The target is the dynein heavy chain coiled coil stalk domain-containing protein from Eumetazoa.

Target sequence: MALTNLLISQIIEKESKEVEATSELVRKDEAAANIQAAEAQALKDECEADLAEAIPALEAAMSALNTLKPADITIVKSMANPPAGVKLVMSAVCVMKDIKPEKVNDPGGTGKKILDFWGPSKKLLGDMTFLTSLKEYDRDNISL

Starting minibinder sequence: SSKDKKKKELKVTAILQAVVAFFLKIAIRKILKKSDSKKALKKAKAMIKLLKAIAKEHKKTKKELKKLDKS

All structures and binding effects described here are computed predictions, not measurements.

In the first trial, the binder's F22E+I54Y variant is predicted to lose affinity relative to the starting design, which remains the reference. Binder Y54 adds a hydrogen bond to the backbone of target L88, but E22 only grazes target A61, where phenylalanine covered A61 and M62. Trading this nonpolar contact for a charge may cost more than the tyrosine returns.

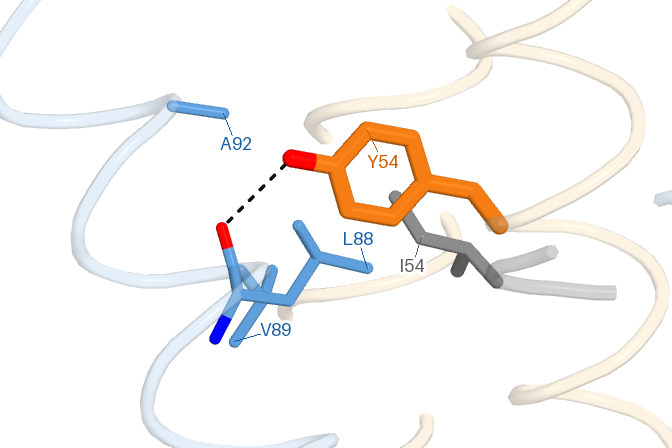
I54Y beside target L88, V89 and A92, with the old side chain gray, the new one orange and target residues blue. Throughout, dashed lines are the polar contacts of just the one model drawn; a bond that most other predictions lack is treated as absent in the text.

The predicted effect of M47L+E57W on affinity is detrimental. Binder W57 reaches target A84 as well as G85, but L47 largely gives up methionine's contact with target V95. The shorter reach of leucine may matter, although the two mutations are not separated.

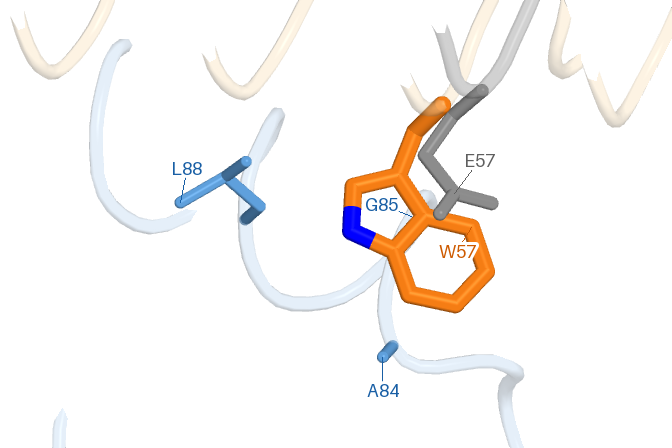
E57W with target A84, G85 and L88.

The sequence containing V12I+L41I is predicted to bind more tightly and becomes the reference. Binder I12 extends from target D72 to L68 and I75, while I41 exchanges target K44 for Q36. Binder K8 and R29 gain salt bridges to target D72 and E48, respectively. The extra carbon at position 12 plausibly fills a hydrophobic patch better.

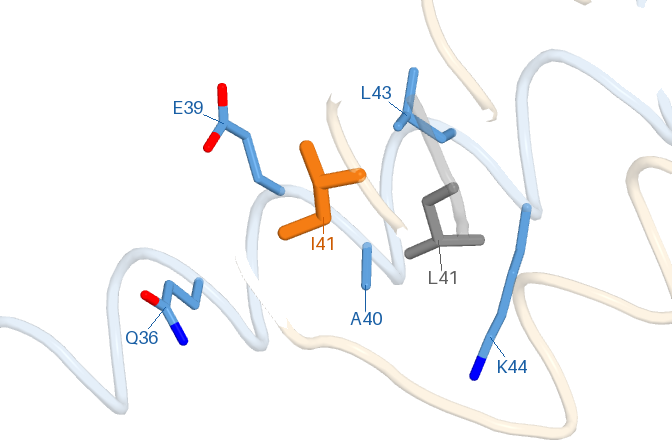
L41I with target Q36, A40, L43 and K44.

The V19Q+L24V variant is expected to roughly keep the affinity of the reference and is not retained. Binder Q19 leaves target A61 and L65 for T67 and a hydrogen bond to the L68 backbone, while the smaller V24 only brushes target M96. The binder shifts on the target, and its new contacts may offset those lost.

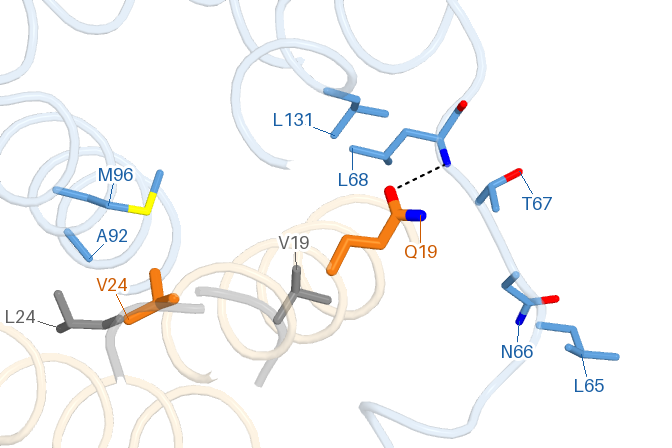
V19Q+L24V with target L65, T67, L68, A92 and M96.

The computed effect of F23L+I48R on affinity is beneficial, and both mutations are carried forward. Binder I48 touched only target L43, whereas R48 also meets C47 and forms salt bridges with E46 and D50. Binder L23 keeps target M96, L134 and Y137 but loses M62 and D138. A long, positive side chain suits the acidic patch and probably contributes to the gain.

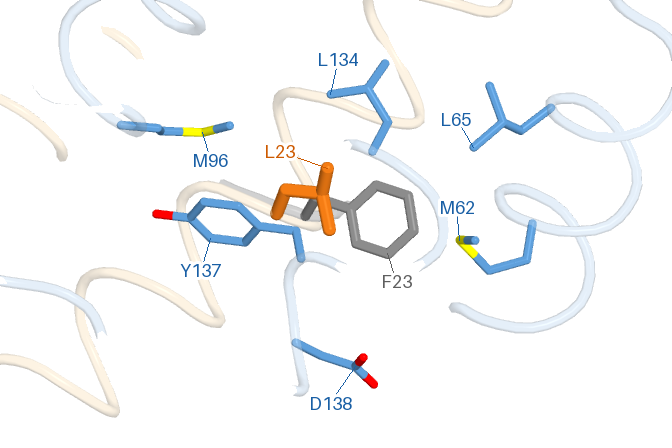
F23L with target M62, M96, L134, Y137 and D138.

The sequence containing E9Q+S35T is modelled to bind about as tightly as the reference, which stays in place. Binder Q9 rests against target M79 as glutamate did, and loop residue 35 remains at the fringe of target L144. The M79 contact appears not to need a negative charge.

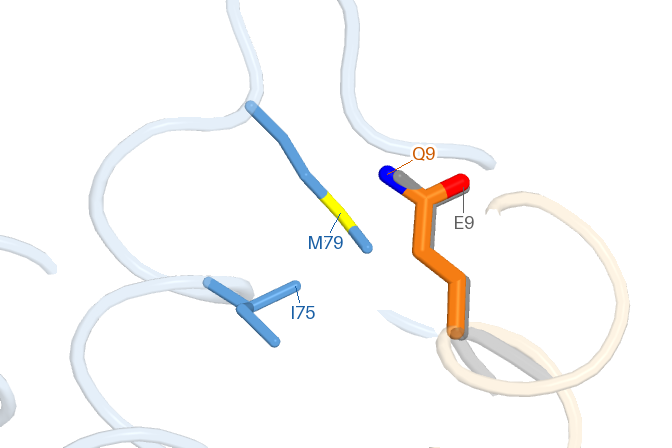
E9Q with target I75 and M79.

The A40D+L50M variant is predicted to gain affinity and becomes the reference. Binder M50 adds target S91 to the existing contacts with A92 and V95, while D40 loses alanine's contact with target L144. Elsewhere, binder F22 and K25 both gain target A54. Flexible methionine may fit the helix surface better, but the benefit could also arise from these indirect adjustments.

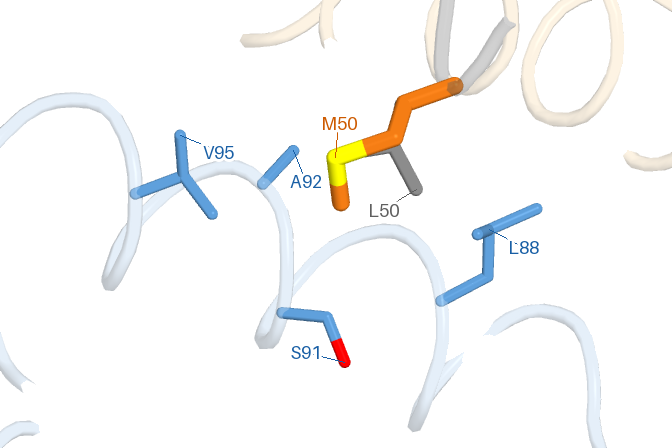
L50M with target L88, S91, A92 and V95.

For V20A+E57M, the expected effect on affinity is detrimental. Binder V20 sits against target V89 and V93, which alanine scarcely reaches, so lost hydrophobic packing is a likely cause. Binder M57 adds target A84, as tryptophan did in another unfavorable pair, so removing E57 may also carry a cost.

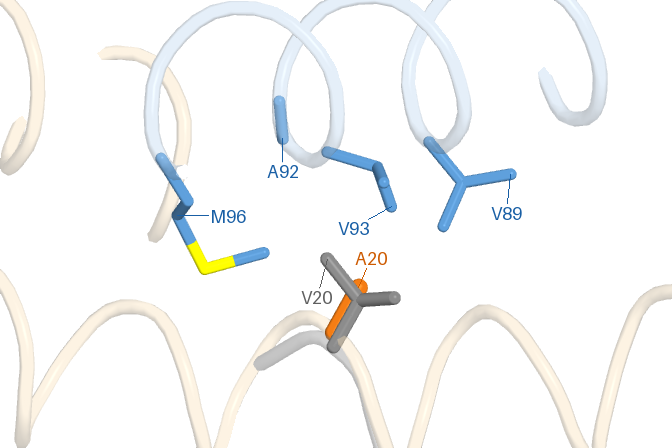
V20A with target V89, V93 and M96.

The sequence containing L16W+K45E is predicted to bind far more loosely. Binder W16 reaches beyond target L68 to I73, V89, M90, F130 and L134, yet nearby binder K8, I12 and T13 each lose an interaction. Binder E45 also places a negative charge near target E46. Crowding by the large ring and charge repulsion are both plausible causes.

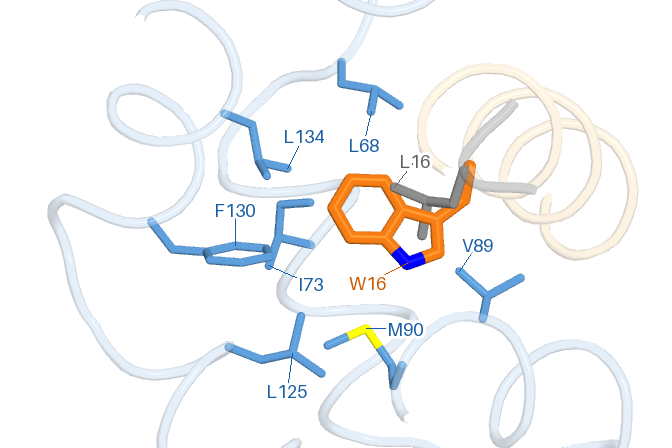
L16W with target L68, I73, V89, M90, F130 and L134.

The L24N+D36T variant is computed to have about the same affinity as the reference and is not adopted. Binder N24 keeps target M96 and adds a hydrogen bond to the A92 backbone. Binder T36 retains target Q36 and A40 but cannot form aspartate's salt bridge with K44. The gain and loss may cancel.

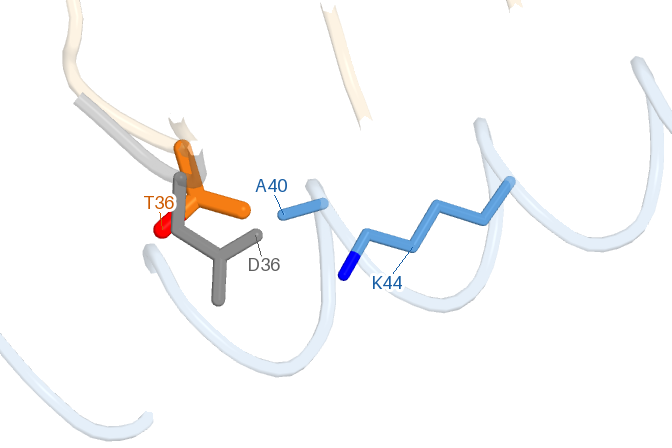
D36T with target A40 and K44.

The modelled effect of L16F+A44M on affinity is detrimental. Binder F16 adds target I73, V76, V89 and F130, and M44 meets target L43 more fully than alanine did. However, binder I26 loses target I142, and binder D36 loses its salt bridge to target K44. Added bulk at either site may disturb the fit elsewhere.

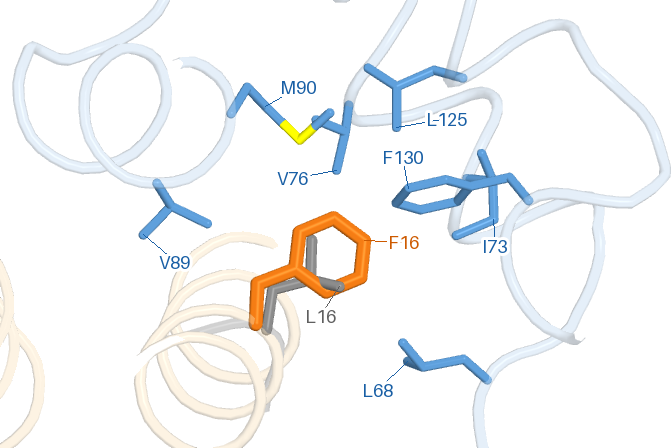
L16F with target L68, I73, V76, V89 and F130.

The sequence containing I12K+A44F is expected to bind much more loosely. Binder K12 abandons target L68 and I75 and pairs with D72, which loses its salt bridge to binder K8. Binder F44 lies against target L43 and C47. Lysine thus seems to sacrifice hydrophobic contact merely to replace an existing ion pair, and bulk at position 44 may add to the penalty.

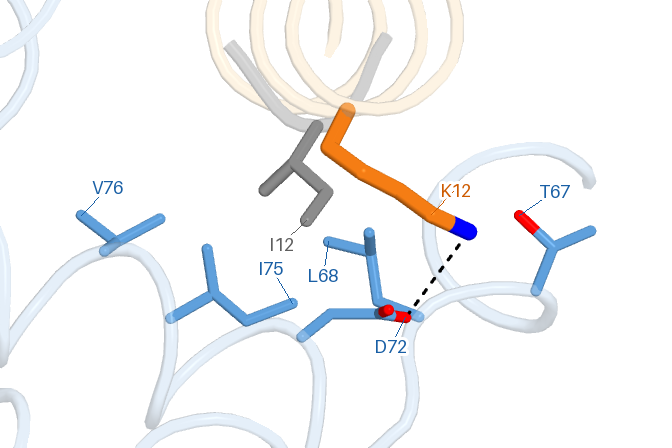
I12K with target L68, D72 and I75.

The E9R+L32F variant is predicted to roughly match the affinity of the reference, which is kept. Binder R9 still contacts target M79, and F32 covers target L43 and K44 as leucine did, although binder D36 loses its salt bridge. Position 9 appears indifferent to charge, and position 32 seems to have room for a ring.

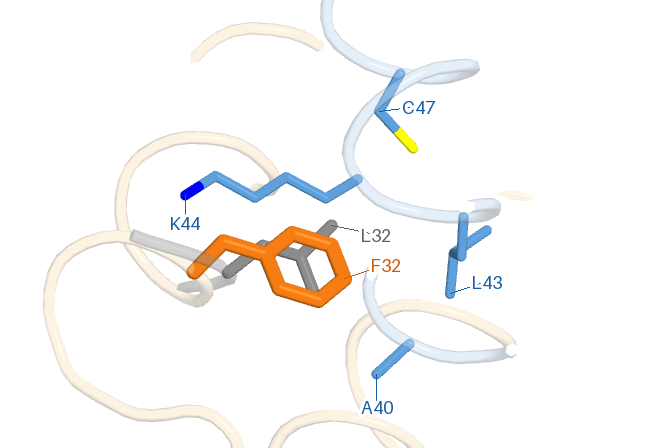
L32F with target A40, L43, K44 and C47.

For L32D+A53V, the predicted effect on affinity is strongly detrimental. Binder V53 preserves the contact with target L88, but D32 finds no lasting partner, even with target K44 nearby. Binder K25 and I26 also lose contacts. A short, charged side chain probably cannot cover target L43 and the nonpolar stem of K44 as leucine and phenylalanine do.

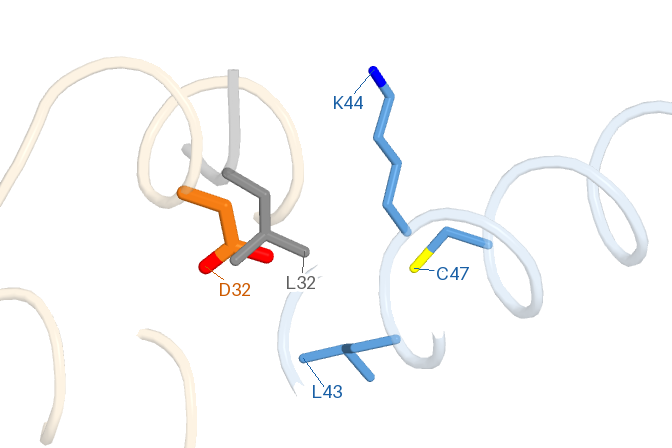
L32D with target L43, K44 and C47.

The sequence containing L16V+K25H is computed to bind more loosely. Binder V16 touches target V89 instead of L68, while H25 keeps target D50 and L51 but loses A54. Valine may be too short to reach target L68, and mostly neutral histidine may suit the acidic D50 less well than lysine.

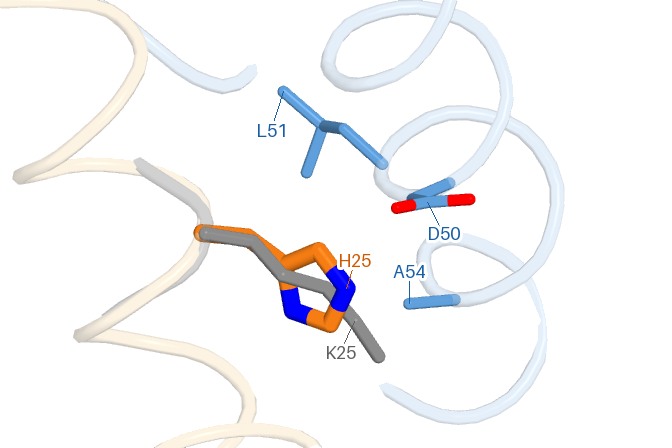
K25H with target D50, L51 and A54.

The L23Q+M50L variant is expected to keep approximately the affinity of the reference and is not carried forward. Binder Q23 loses target Y137 but retains M96 and L134, hydrogen bonding to the latter's backbone. Binder L50 exchanges target S91 and V95 for L88. Either the changes compensate, or methionine at position 50 matters little by itself.

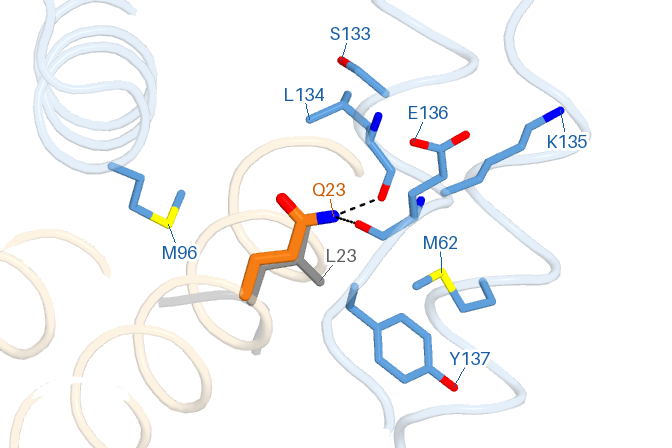
L23Q with target M96, L134 and Y137.

The best design overall carries V12I+F23L+A40D+L41I+I48R+L50M. It is predicted to bind far better than the starting design, and its interface is modelled with confidence.

Final sequence: SSKDKKKKELKITAILQAVVAFLLKIAIRKILKKSDSKKDIKKAKAMRKMLKAIAKEHKKTKKELKKLDKS

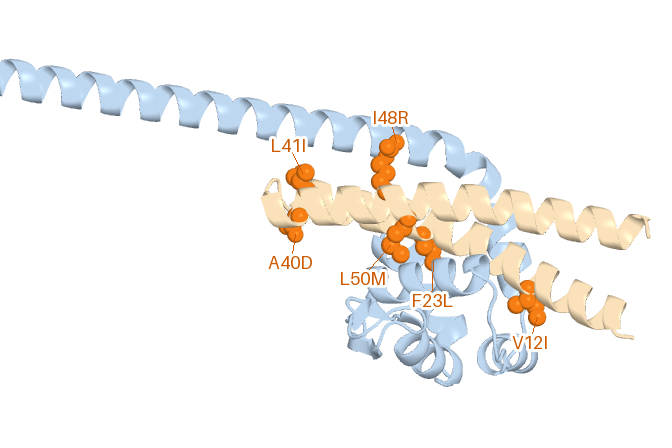
The final complex, with the target pale blue, the binder pale orange and side chains that differ from the start shown as orange spheres.

The predictions favor a binder whose two helices cover the target's nonpolar surfaces with mostly medium-sized hydrophobic side chains and meet its acidic residues with positive ones. On the first helix, they favor isoleucine at binder position 12 against target L68 and I75, leucine at 16 against target L68, valine at 20 against target V89 and V93, and leucine or phenylalanine at 32 against target L43 and K44. Binder F22 and L23 cover the patches around target L58 and L134, and binder K8 and R29 pair with target D72 and E48. On the second helix, they favor arginine at 48 facing target E46 and D50, with binder M47, M50 and I54 along the target helix from L88 to V95.

Binder position 9 tolerates either charge, and positions 19, 23 and 24 accept amides that hydrogen bond to the target backbone, without a predicted gain. The predictions disfavor lysine at 12, acidic residues at 22, 32 and 45, shorter side chains at 16, 20, 25 and 47, and large hydrophobic replacements at 16, 44 and 57, even where these add contacts. Because every trial pairs two mutations, each single-position preference remains an inference.